Target, a putative pyridoxamine 5'-phosphate oxidase domain-containing protein from Aeromicrobium: MNRTDLVAELAKKSGLVWISYAGHTRAVWHEWIDGAVCVVAGGTEQPLPDIERHDTVILSLRSKSTRALVAEVKARVEVVTPDSEHWDAVTLALKAGRLNLADGDHAIERWATESVVVRLVPTDEISLPDQITTSIRHTSPHLTR

Starting design, a 69-residue minibinder: QDFIIKDENAVYPLEDARDYIKKQGDKENYWLSPAKKKDSNGIEYAYAYVFKKTKSGKWVLVLELSERL

Folding the sequences together gives this model.
Amino acid sequence: MNRTDLVAELAKKSGLVWISYAGHTRAVWHEWIDGAVCVVAGGTEQPLPDIERHDTVILSLRSKSTRALVAEVKARVEVVTPDSEHWDAVTLALKAGRLNLADGDHAIERWATESVVVRLVPTDEISLPDQITTSIRHTSPHLTR
Amino acid sequence: QDFIIKDENAVYPLEDARDYIKKQGDKENYWLSPAKKKDSNGIEYAYAYVFKKTKSGKWVLVLELSERL
């Protein structure tokens, strides 16, 4: 499994991702949609102050089963507005994953005006925190055929 | 640094509870209730309570998860 596939697998299987920017790190719930970590934040949603002002963030991806950090990846911040081609797919997935919605039918309208919806698109700048992976053994197991 | 990570440790019961509810495929009949409690020694715990709405309209506790903070 190459590093890009590893990032996708971790982001798809975990309900949380850690987002690092501006000297802070925050765990958020997210949805993996169309190759991106998608998040709604601000207003009454989980806080990610000023994330829309950053071009990139670092995503920390943990194993779902062990909670151990497996990878860090630089991700491009794409703000998703109602005019975006991504808006419908992203907001529907986020709504489906948002528990305890009191205003269910109006959540997407509320997000459009009071929150920030972002796609965090992984780049190929991926680091593995295990020094053995980076320095000693380059022959990775191949799981494909 | 560690303070931010420590504060976010409370999300793990919520992550597991969210996954449980999503697996049921019926999220409209579930409610996730977070809580924090201290024991007699002052140690804080994060809790996630999952309630399921029965056909009669009553809410029944179906899952309780916790994590030491």

The site offers three kinds of surface. The target's L16, W18 and W29 present hydrophobic side chains from its strands, E31, K64 and R67 supply charges, and the stretch from K95 to N100 exposes backbone groups around L99. The starting binder meets these mainly with its first helix, the following loop and its first strand.

All structures and outcomes here come from computational prediction, not measurement. Each mutant is built on, and compared with, the baseline, meaning the best design so far.

The first mutation is A17M, at a position in the binder's first helix that has no steady contact with the target. Introduced into the baseline, it produces a large loss in predicted binding and is dropped. The mutant cannot be placed reliably on the target, and contacts do not explain why. The longer methionine may crowd the binder's own fold.

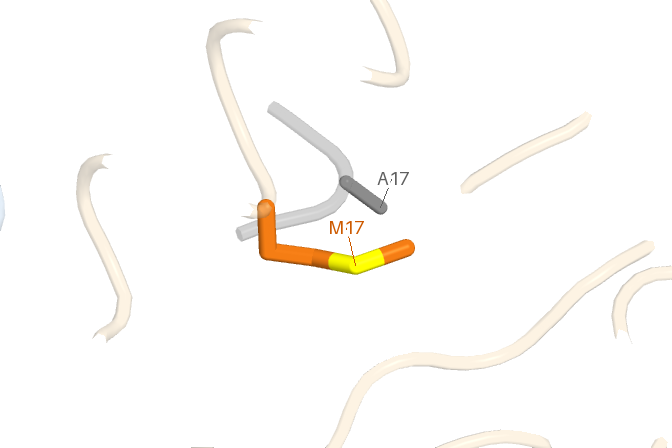
A17M, with the old side chain gray and the new one orange; target residues, otherwise blue, are too distant to appear. In every panel, a dashed line is a polar contact in that particular model; only those that persist from model to model count as bonds in the text.

R18E changes a helix arginine that lies against the target's W29 and L99, forms a salt bridge with E31 and hydrogen-bonds to the G97 backbone. In silico, affinity declines sharply relative to the baseline, so R18 stays. No dependable complex emerges. Glutamate would put a negative charge beside the target's E31 and could not donate the hydrogen bond, a likely double penalty.

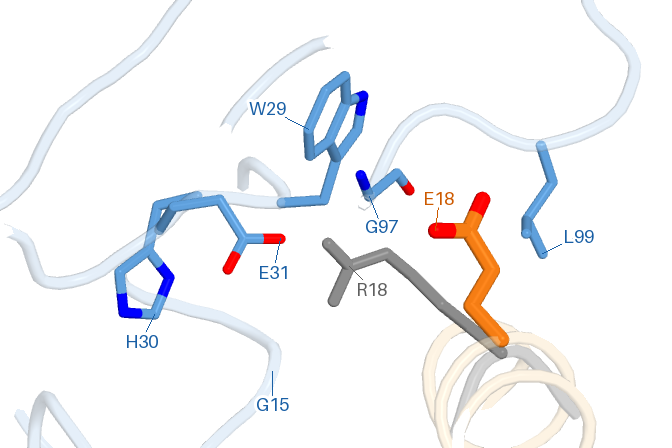
R18E laid onto the baseline pose, with target W29, E31, G97 and L99.

I4E puts an acid in the binder's N-terminal loop, where isoleucine makes no consistent target contact. The predicted hold on the target loosens greatly, and the mutation is discarded. The binding mode becomes uncertain, with no lost contact to account for it. The loop may need a hydrophobic residue here to keep its shape.

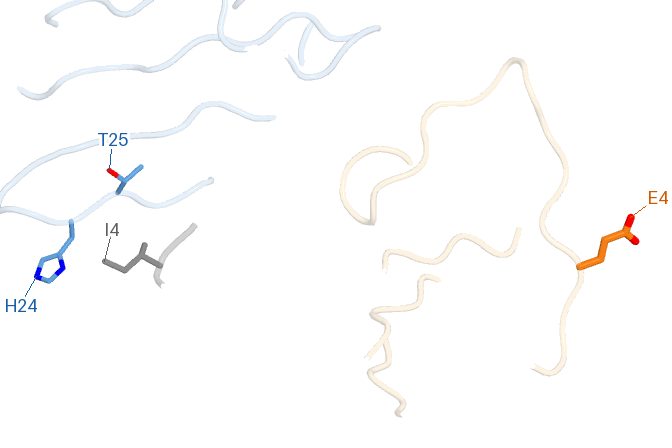
I4E overlaid on the baseline pose, near target H24 and T25.

K27D alters the loop after the first helix, where lysine hydrogen-bonds to the backbone of the target's K95 and R98 and rests against A96 and L99. Modelled with the target, this mutant seems a far weaker binder and is not kept. It has no well-defined placement. Lysine probably suits the carbonyl oxygens exposed where the target's helix ends, whereas aspartate is short and carries the opposite charge.

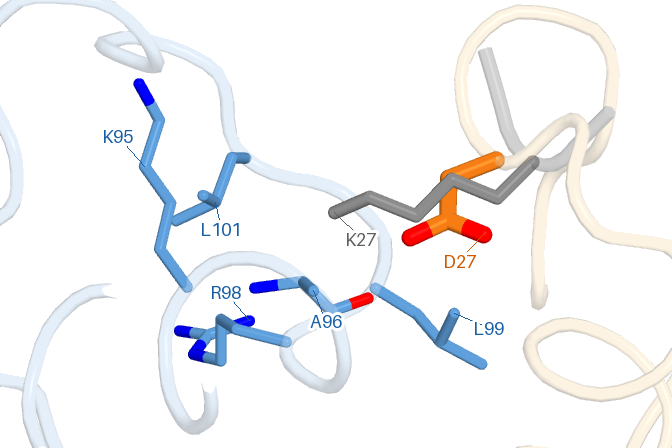
K27D on the baseline pose, with target K95, A96, R98 and L99.

R18Y and K27E together replace the arginine that pairs with the target's E31 and the lysine that reaches its K95 and R98 backbone. Introducing them greatly decreases predicted affinity, and the baseline stands. The new contacts cannot be assigned. Losing both positive charges is a plausible cause, although their shares cannot be separated in this mutant.

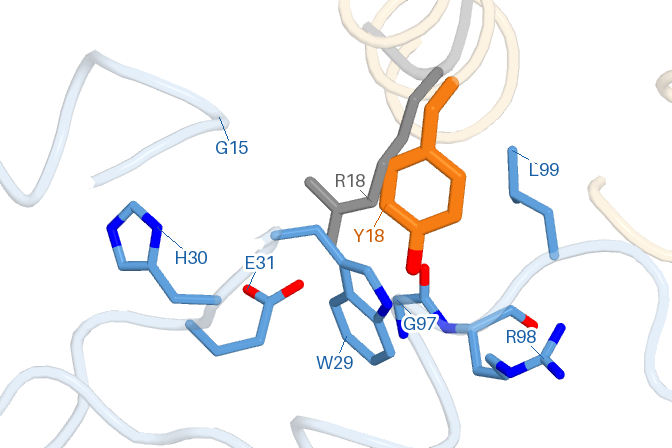
R18Y from the double mutant, on the baseline pose with target W29, E31 and L99.

D2Q and P34L change the binder's N-terminal loop and first strand, at residues with no stable target contact. The mutant is predicted to bind much less strongly, so neither is retained. Its position on the target is unresolved, and the contacts offer no explanation. A change in the binder's charge or local shape could be responsible.

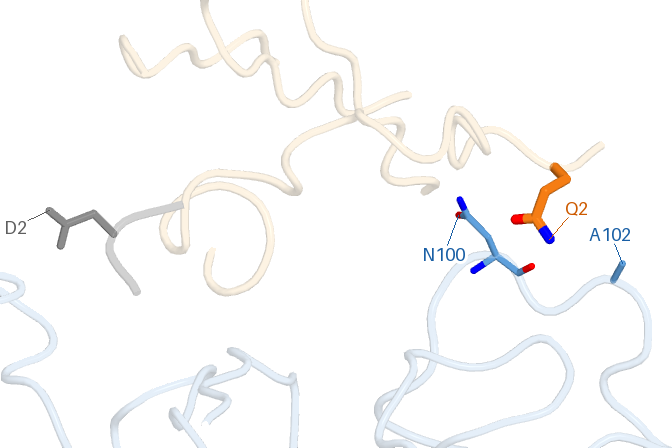
D2Q from the double mutant, on the baseline pose near target N100 and A102.

Y12L replaces a helix tyrosine that sits against the target's W18 and R67. In the baseline, it produces a loss in computed binding, plain but smaller than the preceding ones, and is set aside. The complex is too uncertain to show what leucine touches. A purely aliphatic side chain may be a poor partner for the target's arginine, which can interact with tyrosine's ring or hydroxyl.

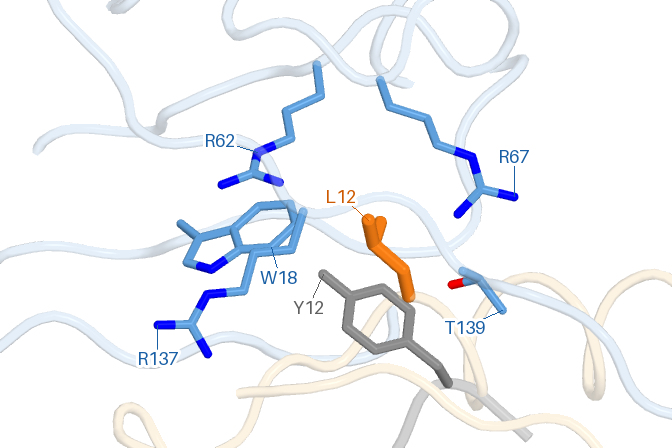
Y12L with target W18, R62 and R67.

D19N swaps the helix aspartate that forms a salt bridge with the target's K64 for its amide. Calculated affinity falls far below the baseline's, so D19 remains. No convincing bound arrangement is found. Because asparagine is nearly the same size and shape, the result points to the negative charge as the useful feature.

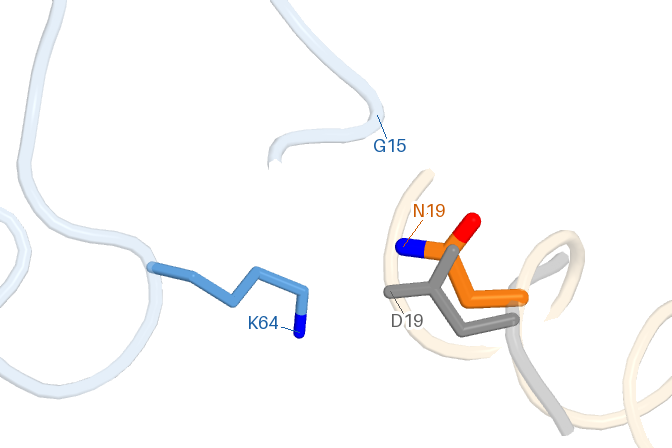
D19N superimposed on the baseline pose, with target G15 and K64.

E15S and E67Q remove two binder acids. E15, in the first helix, hydrogen-bonds to the target's G15 backbone and touches its L16 and K64, while E67, in the third strand, pairs with the target's R67. The modelled hold loosens markedly, and both mutations are dropped. The mutant lacks a trustworthy pose. Weaker attraction to the target's basic residues may be the cause, but neither mutation is isolated.

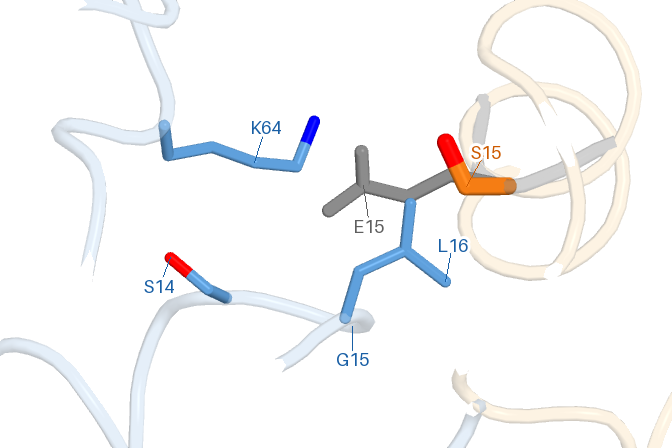
E15S from the double mutant, on the baseline pose with target G15, L16 and K64.

E15K reverses the charge of that same helix glutamate, beside the target's G15, L16 and K64. In the modelled complex it appears to be a much weaker binder, and E15 is kept. Where the lysine would settle is unclear. Repulsion from the target's K64 and disruption of the backbone hydrogen bond are both reasonable explanations.

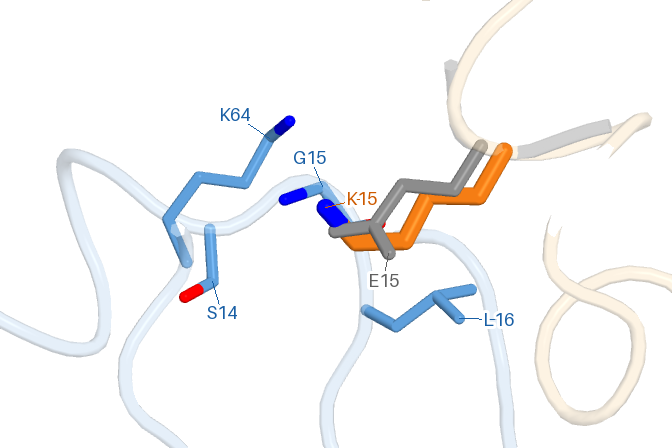
E15K laid onto the baseline pose, with target S14, G15, L16 and K64.

K27W puts a bulky aromatic in place of the loop lysine that bonds to the target's K95 and R98 backbone. Introducing it decreases expected affinity steeply, and it is rejected. The prediction settles on no clear complex. Taken with K27D, this suggests that avoiding a negative charge is not enough, and that the site prefers a slender chain with a positive tip.

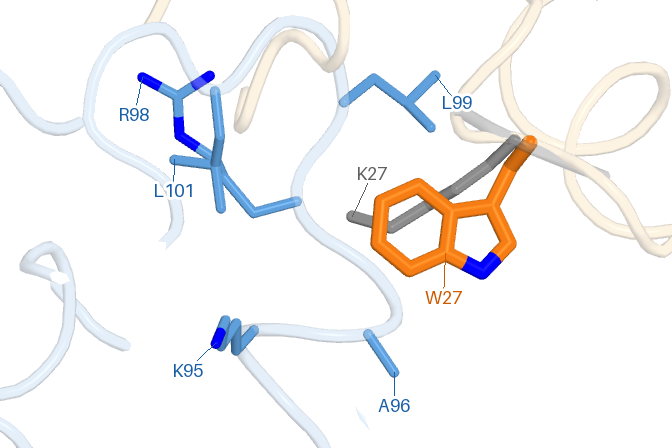
K27W overlaid on the baseline pose, with target K95, A96, R98 and L99.

E8I and W31Y alter a loop glutamate that hydrogen-bonds to the target's W18 and a first-strand tryptophan that leans on its N100. By the prediction, this mutant probably binds far less strongly, and the baseline is unchanged. Its contacts cannot be read with confidence. Isoleucine's side chain cannot hydrogen-bond and tyrosine offers a smaller ring, so either or both could matter.

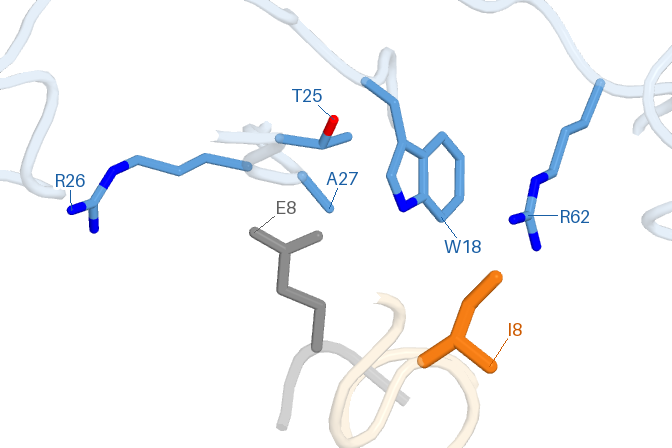
E8I from the double mutant, on the baseline pose with target W18, A27 and R62.

I4R and D19Q change the loop isoleucine, which has no regular target partner, and the aspartate paired with the target's K64. Together they produce a large predicted loss in binding and are not carried forward. The docking is again uncertain. The loss echoes both I4E and D19N, so a charged position 4 and a neutral position 19 are each suspect.

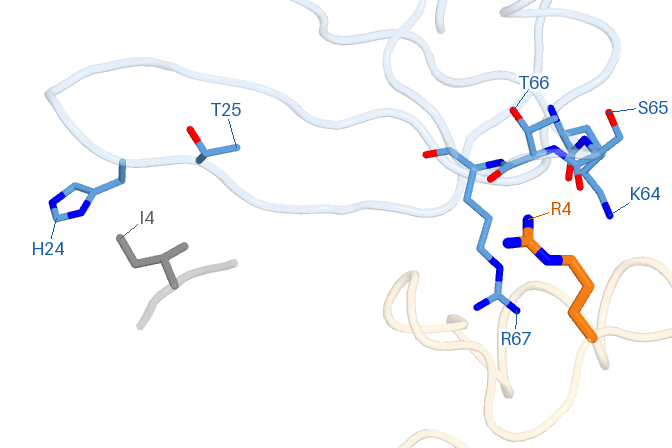
I4R from the double mutant, on the baseline pose with target H24, T25, K64 and R67.

E15I and W31R replace the glutamate at the target's G15 backbone and the tryptophan against its N100. In silico, affinity drops far below the baseline's, and both original residues stay. No reliable interface is obtained. Every mutant lacking the binder's E15 has fared badly, which fits a need for that acid, though W31R may also contribute.

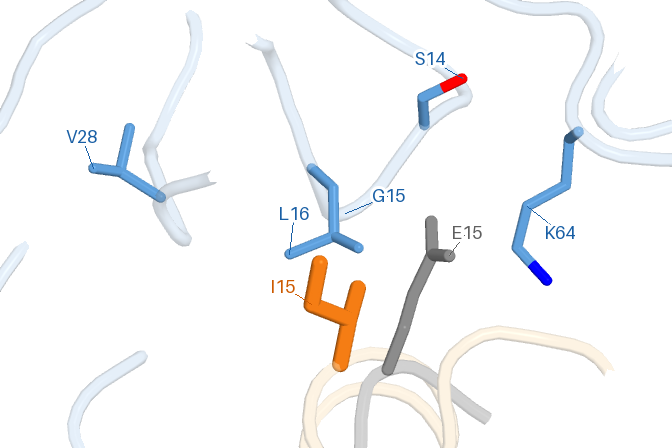
E15I from the double mutant, on the baseline pose with target G15, L16 and K64.

Y20W and K22L both lie in the first helix, where Y20 has no steady target contact and K22 forms a salt bridge with the target's E31. With this pair, the predicted hold tightens greatly, and the mutant becomes the baseline. L22 gives up the salt bridge and nestles against the target's G97 and L99, W20 still makes no lasting contact, and the binder's I5 now meets the target's W29. Nonpolar packing may be worth more here than a second charge on the target's E31, which the binder's R18 already serves. W20 could help through the binder's fold, however, so the credit belongs to the pair.

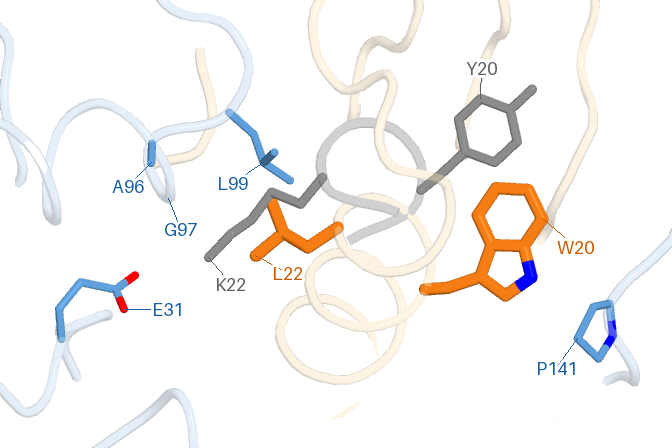
K22L and Y20W with target E31, A96, G97 and L99.

D2Q now comes alone, in a baseline where D2 only grazes the target's N100. Modelled in complex, the mutant seems a weaker binder, so D2 stays. Q2 just brushes the target's R98, and the contact between the binder's I5 and the target's W29 disappears. The effect is probably indirect, with position 2 influencing how the N-terminal loop lies.

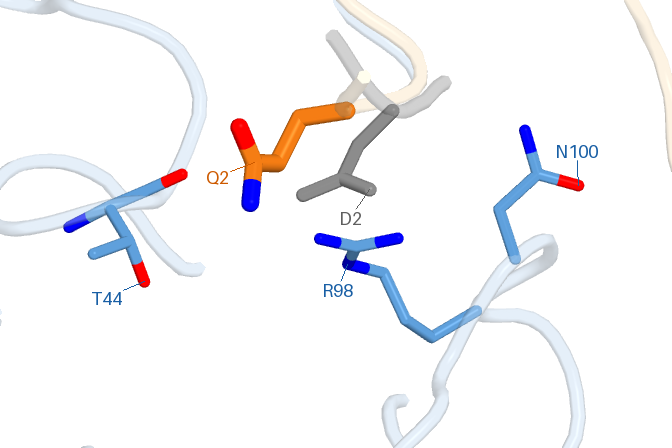
D2Q with target T44, R98 and N100.

Y12E replaces the helix tyrosine, which in this baseline lies against the target's R62 and R67 and hydrogen-bonds to the R67 backbone. Introducing it increases predicted affinity, and it is kept. E12 forms a salt bridge with the target's R62 while still touching R67. An acid plausibly complements these two arginines better than tyrosine does, whereas leucine, tried on the earlier baseline, offers them no polar group.

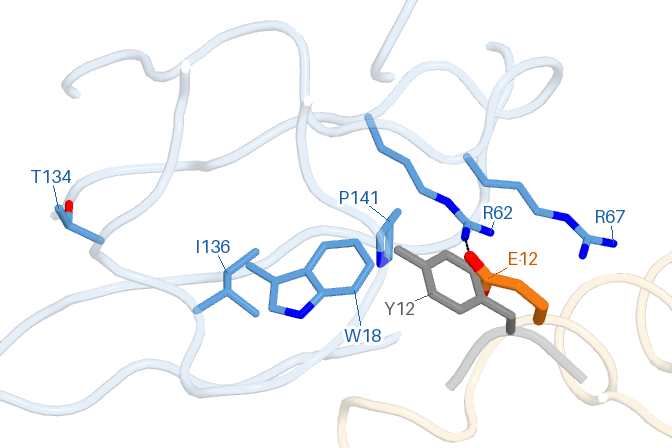
Y12E with target W18, R62 and R67.

The best design overall carries Y12E, Y20W and K22L, has a confidently modelled interface, and is predicted to bind far better than the start: QDFIIKDENAVEPLEDARDWILKQGDKENYWLSPAKKKDSNGIEYAYAYVFKKTKSGKWVLVLELSERL

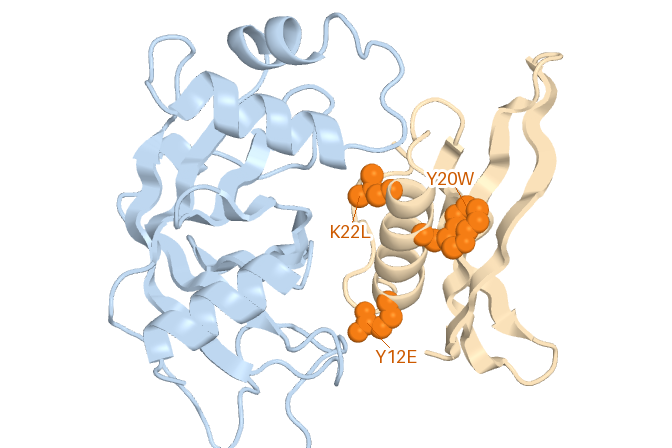
The final complex, with the target pale blue, the binder pale orange and the side chains from Y12E, Y20W and K22L as orange spheres.

The predictions favor a binder that presents acids to the target's basic patch. In the final model, the binder's E12 and E15 pair with target R62, its D19 with target K64, and its D16 and E67 with target R67. Single mutations support acids at 12, 15 and 19. Long, positive side chains are favored at binder positions 18 and 27, with arginine reaching the target's E31 and G97, and lysine the backbone of its K95 and R98.

Around these charges, the models favor hydrophobic cover. The binder's F3, I5 and L14 lie on the target's W29, its V11 on target L16 and W18, and its I21 and L32 on target L99, while its W31 and L32 engage target N100. These roles rest mostly on the modelled structure. Leucine at binder position 22, next to the target's G97, is favored in combination with tryptophan at 20.

The predictions argue against removing or reversing the binder's charges at 15, 18, 19 and 27, and against leucine at 12. They also disfavor methionine at 17, glutamate at 4 and glutamine at 2, so a position with little target contact is not necessarily free to change.